The target is the serine/threonine-protein kinase Pim-3-like, isoform X2, from the fish Triplophysa dalaica. The site combines helical surface with neighboring loops, and the binder is a 67-residue miniprotein with three strands and a helix. All structures and binding outcomes here are computed predictions, and none has been measured.

Target sequence: MEAKSTALFSSCYELGSSLGSGSHGLVCDGIRKSDGLEVAIKHVPLNNIRYVDTSKGEHLPKEVALQQELHKSETCPYIVKIYDWYLEDQLIMTMEYPRPCMTLHDFIQCHPSLLSETLARRLMTQAVTAAKYWIGHGVNHGDLSCDNFLINTDLMQVKIIDFGNGMLISTTNNLLSGYCDSAYAVADTVCGLGELLAKLVGSCHFTGITHKHIVSEECHDLINRSICTEPADRLTLDEFSDHKWFVLEEGQE

Starting binder: MKLTKKVIRRPSRDGKSTIMYVFFWYDGKPFLFQLDNVSDLSEEETEEAIEELKEEAEEFFEEYLKK

Each round mutates the reference, the best design so far. Residues numbered up to 67 are the binder's, and all higher numbers belong to the target.

Should I prioritize F23M+F31A when choosing which binders to make? No, predicted binding falls. Phe23, on strand 2, lies against the target's His220, Ile223, Asn224 and Ile227, while Phe31, on strand 3, touches Ile214. The variant cannot be placed reliably. Trading two rings for a flexible methionine and a small alanine probably weakens the packing, though their effects cannot be separated.

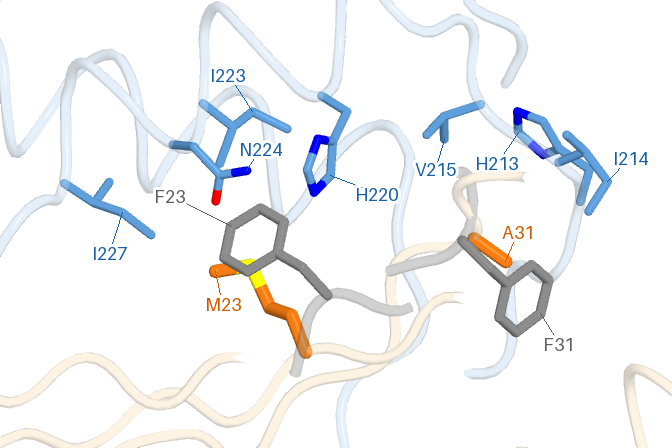
F23M+F31A near target His220, Ile223 and Ile214, with old side chains gray, new ones orange and target residues blue. Only one of the repeated predictions is pictured each time, with dashes for its possible hydrogen bonds; only those that persist from model to model count as bonds in the text.

If we make Y21R+F33A, do we lose affinity? Yes, predicted affinity falls sharply. Tyr21, on strand 2, hydrogen-bonds to the target's Glu195 and rests on Ala198 and Ile227; Phe33, on strand 3, covers Ser203. No dependable binding mode emerges. Arginine could pair with glutamate but may fit the nonpolar neighbors poorly, and the loss of Phe33's ring could matter as much.

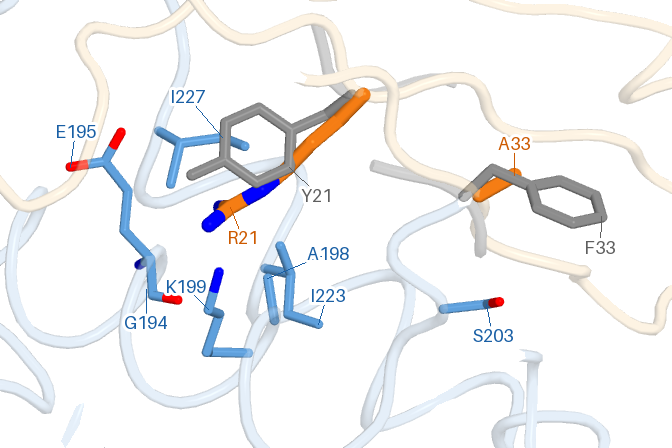
Y21R+F33A, laid onto the reference pose, near target Glu195, Ala198, Ser203 and Ile227.

Can L32Q be regarded as beneficial for engaging the target? No, it is predicted to be highly detrimental. Leu32, on strand 3, nestles against the target's Ala198 and Ile223 and forms a backbone hydrogen bond with Ser203. With glutamine, the binder's placement becomes uncertain. The backbone could still make that bond, so the likelier problem is a polar amide in a hydrophobic spot.

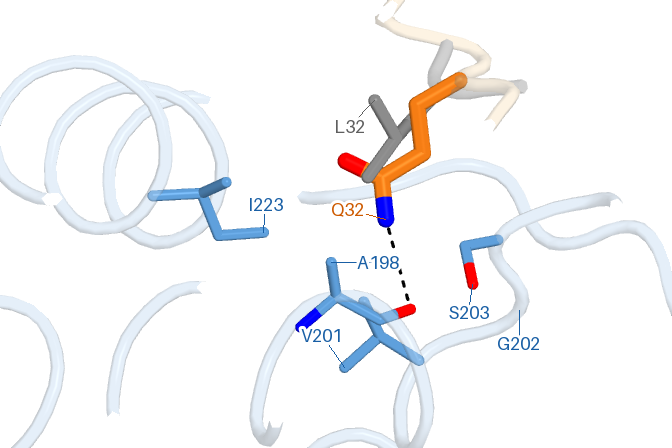
L32Q beside target Ala198, Ser203 and Ile223.

Is F61E harmful or helpful? Harmful, according to the prediction. Phe61 reaches from the binder's helix to the target's Ile214, and the variant has no well-defined pose. A carboxylate is presumably a poor partner for this nonpolar side chain.

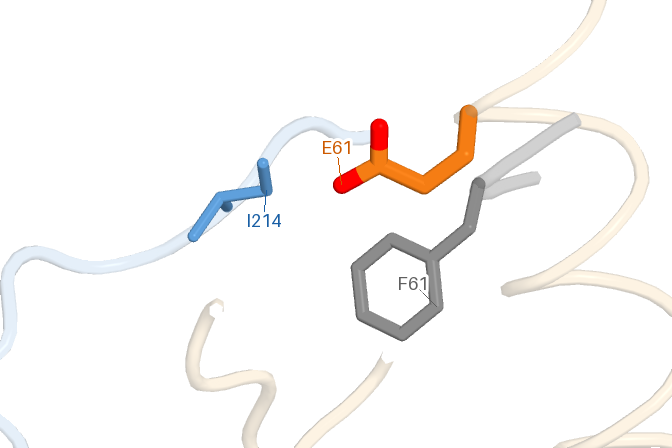
F61E beside target Ile214.

Rank W25F against the reference: which binds more strongly? The variant is predicted to, and it becomes the reference. Both rings at this strand 2 position lean on the target's His220. Elsewhere, the binder's Ile8 picks up Asn224, Arg10 reaches Ile227 and Phe31 meets Lys212, while Phe23 lets go of Asn224 and Ile227. The smaller ring may let the sheet settle more comfortably.

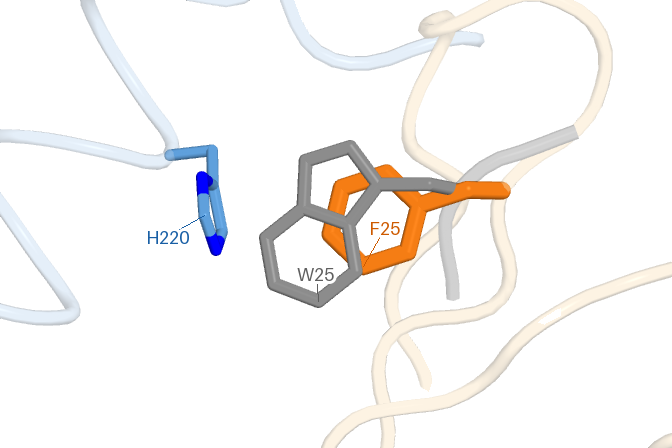
W25F beside target His220.

Does R10T+F33K deserve priority? No, predicted binding drops steeply. Arg10, on strand 1, forms a salt bridge with the target's Glu195 and touches Cys191 and Ile227, although it sits near the like-charged Arg234. Phe33 rests on Ser203 and His205. The variant's position is unresolved. Threonine cannot keep the salt bridge and lysine replaces a ring with a charge, so either could be responsible.

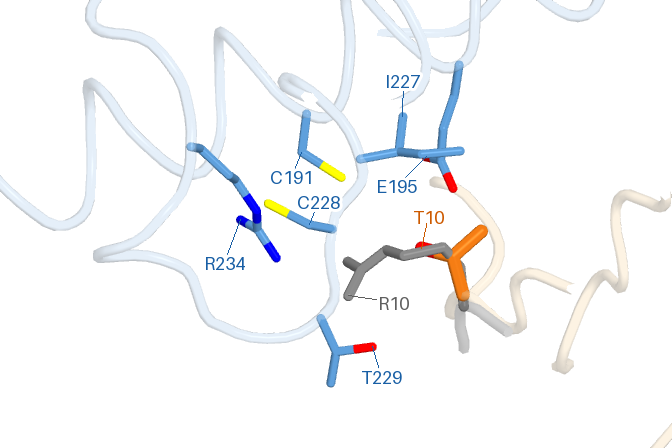
R10T, laid onto the reference pose, near target Cys191, Glu195, Ile227 and Arg234.

Does making F23S cost us affinity? Yes, modelled affinity falls. Phe23 contacts the target's His220 and Ile223; serine gains a hydrogen bond to His220 but no longer reaches Ile223. The new bond apparently does not make up for the lost hydrophobic surface.

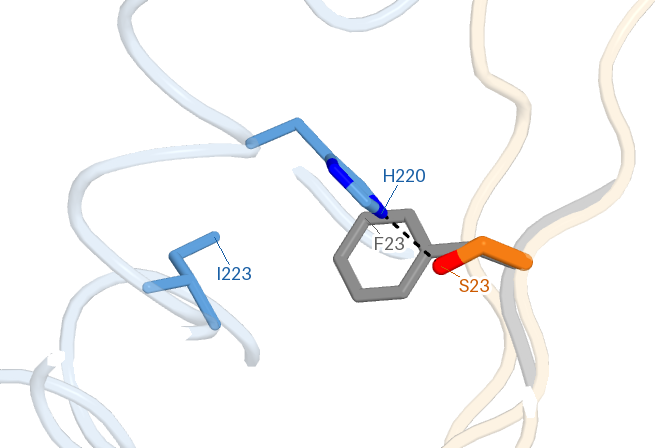
F23S beside target His220 and Ile223.

Can R13I be considered beneficial? No, the prediction is strongly unfavorable. From a binder loop, Arg13 forms salt bridges with the target's Asp143 and Asp147 and a hydrogen bond with Ser145. The isoleucine variant finds no convincing pose. This acidic patch probably needs a long, positively charged partner.

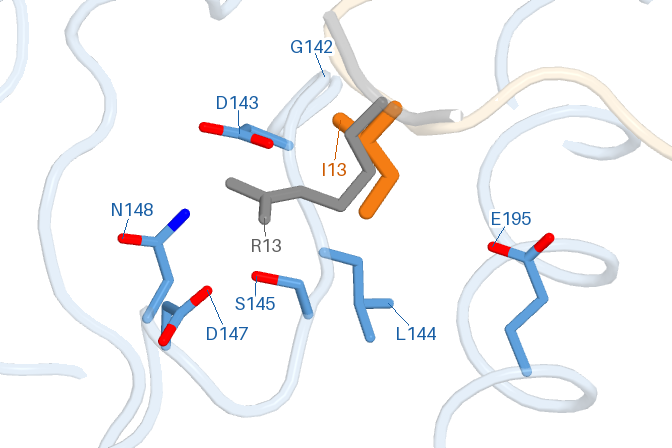
R13I near target Asp143, Ser145 and Asp147.

Is K6Q harmful or helpful? Very helpful in the model, and it joins W25F in the reference. Lys6, on strand 1, hydrogen-bonds to the target's Asn224, whereas glutamine bonds to both Asn224 and His220. A neutral amide can donate and accept hydrogen bonds, which plausibly suits this pair better than lysine's charged, donor-only tip.

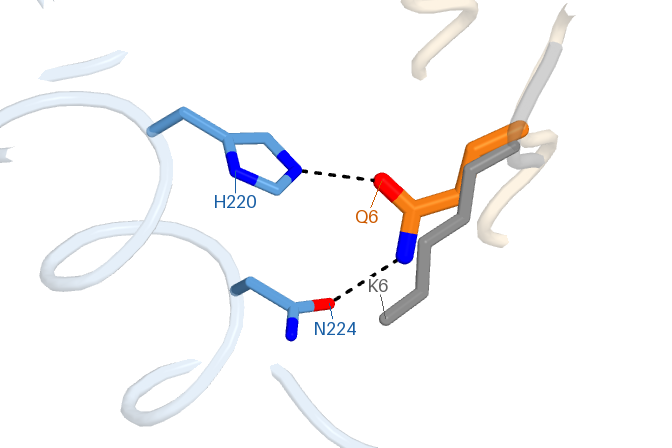
K6Q beside target His220 and Asn224.

Rank F25V against the reference: which binds more strongly? The reference, by a wide predicted margin. Phe25 lies against the target's His220, which valine only grazes. The binder's Pro30 also loses Glu217, and Arg13 loses its bonds to Gly142 and Asp188. Since phenylalanine outperforms both tryptophan and valine, a medium-sized ring seems the best fit of the three.

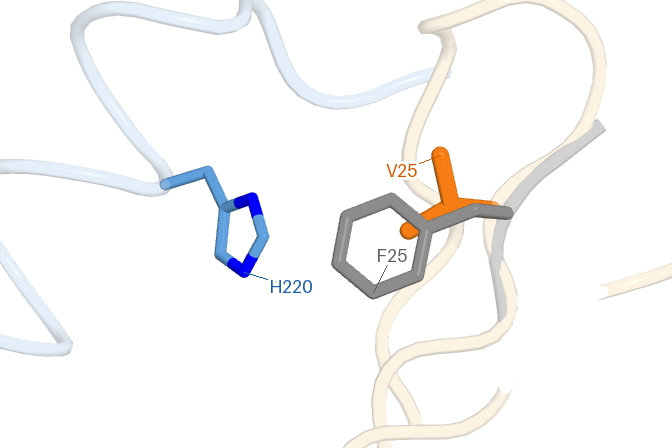
F25V beside target His220.

Should I prioritize I8N? No, computed binding weakens. Ile8, on strand 1, touches the target's Asn224 and Ile227, and asparagine keeps only Ile227. A polar side chain likely makes a poorer neighbor for that isoleucine, and it gains no hydrogen bond in return.

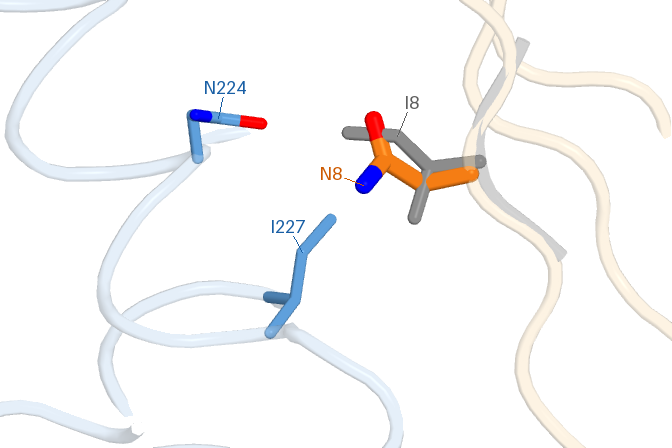
I8N beside target Asn224 and Ile227.

If we make L35E, do we lose affinity? No, predicted affinity is about the same, and the reference stays. Leu35, on strand 3, rests on the target's His205 and Phe206. Glutamate keeps both contacts, adds Cys204 and hydrogen-bonds to the backbone of His205 and Phe206. Meanwhile the binder's Arg13 loses its salt bridge to Asp143, among other shifts, so gains and losses may cancel.

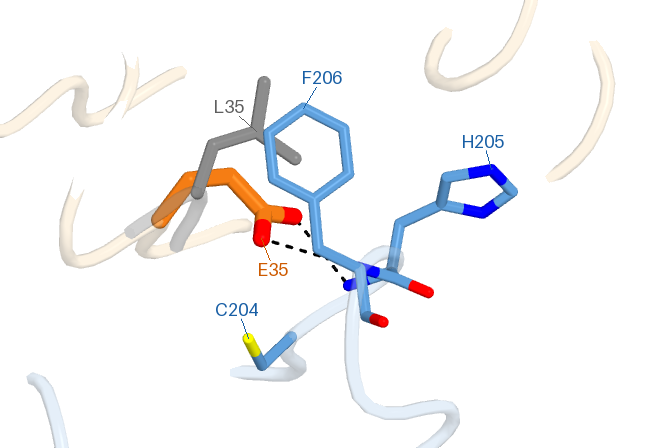
L35E beside target Cys204, His205 and Phe206.

Can Y21V+F33H be regarded as beneficial? No, it is predicted to be very damaging. Valine keeps Tyr21's contact with the target's Ile227 but loses Ala198 and Glu195, hydrogen bond included. Histidine makes no lasting contact where Phe33 touched Ser203. Both aromatics may matter, but neither has been changed alone.

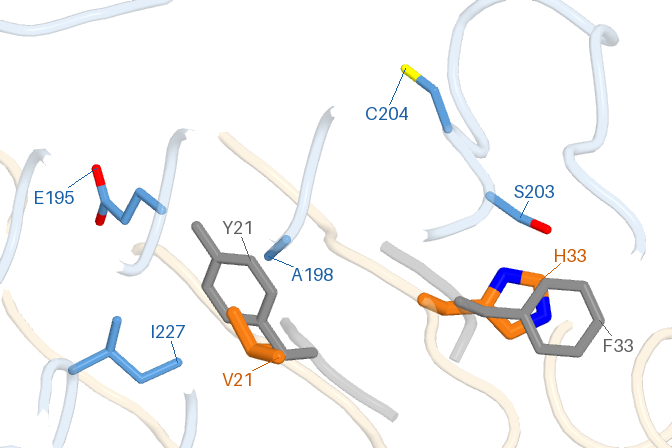
Y21V+F33H near target Glu195, Ala198, Ser203 and Ile227.

Is F31L+Q34V harmful or helpful? Helpful, by prediction, and both mutations enter the reference. On strand 3, Leu31 keeps Phe31's contact with the target's Lys212 but drops His213. Val34 retains Gln34's backbone bond to Ser203, loses the one to His205 and gains contact with Lys199. The binder's Arg13 also regains Ser145 and Asp147 while releasing Gly142 and Asp188. Valine's preference for strands could help, but the credit belongs to the pair.

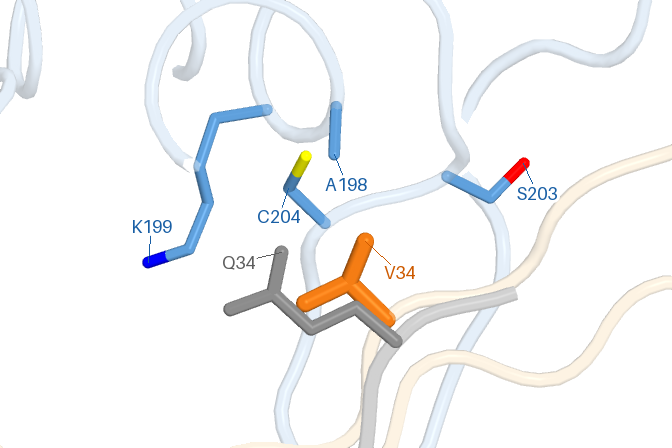
Q34V near target Lys199 and Ser203.

Rank F60L against the reference: which binds more strongly? Neither; they look equivalent in the model, so Phe60 stays. This helix residue spans the target's Lys212, His213 and Ile214, while leucine reaches only Lys212. The binder's Leu31 shifts from Lys212 to Ile214, perhaps compensating.

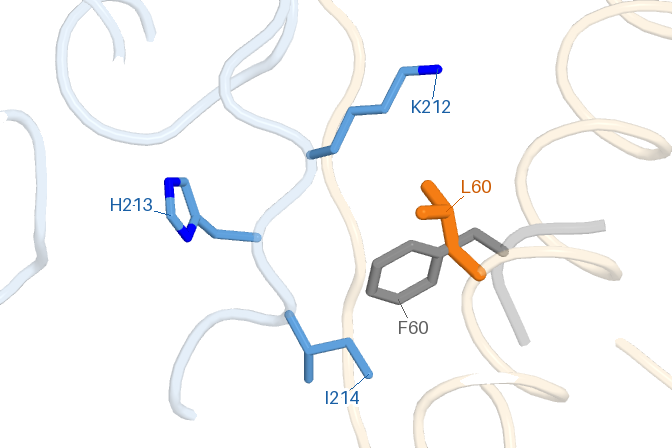
F60L near target Lys212, His213 and Ile214.

Should I prioritize T4K+K54R? There is no particular reason to: predicted binding is essentially unchanged, and the reference stands. Neither position 4, on strand 1, nor position 54, on the helix, has a persistent target contact before or after, which probably explains the indifference.

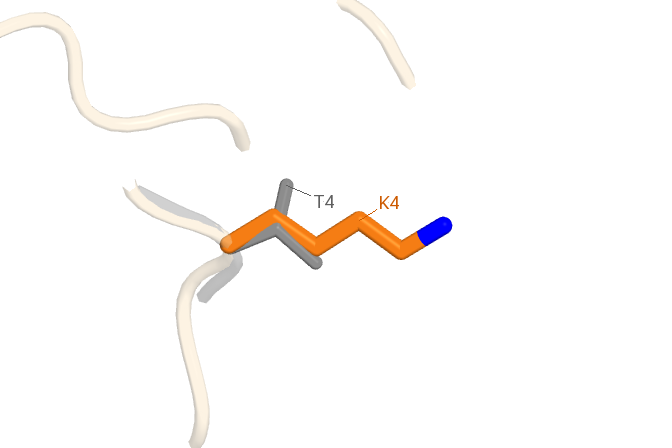
T4K, with no target residue close enough to be drawn.

The best design overall carries K6Q+W25F+F31L+Q34V. It is predicted to bind far better than the start, with a confidently modelled interface.

Final binder: MKLTKQVIRRPSRDGKSTIMYVFFFYDGKPLLFVLDNVSDLSEEETEEAIEELKEEAEEFFEEYLKK

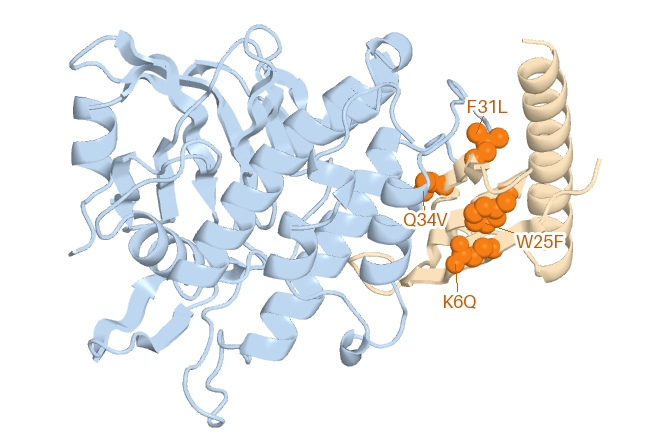
The final complex, with the target pale blue, the binder pale orange and side chains that differ from the start as orange spheres.

What does this target want from a binder? Around its His220, Ile223, Asn224 and Ile227, the predictions favor a hydrogen-bonding amide at binder position 6, a nonpolar side chain at 8, and phenylalanines at 23 and 25. They favor arginine at 13 for Asp143 and Asp147, leucine at 32 beside Ala198, and phenylalanine at 61 against Ile214. Strand 3 holds the target through backbone bonds to Ser203 and Val215, and does well with Leu31 and Val34 together. Arg10, Tyr21 and Phe33 look worth keeping, although that evidence comes only from paired mutations.

Positions 4, 35, 54 and 60 tolerate the replacements tried. The predictions argue against polar or charged groups at 8, 32 and 61, small side chains at 23 and 25, and giving up the positive charge at 13.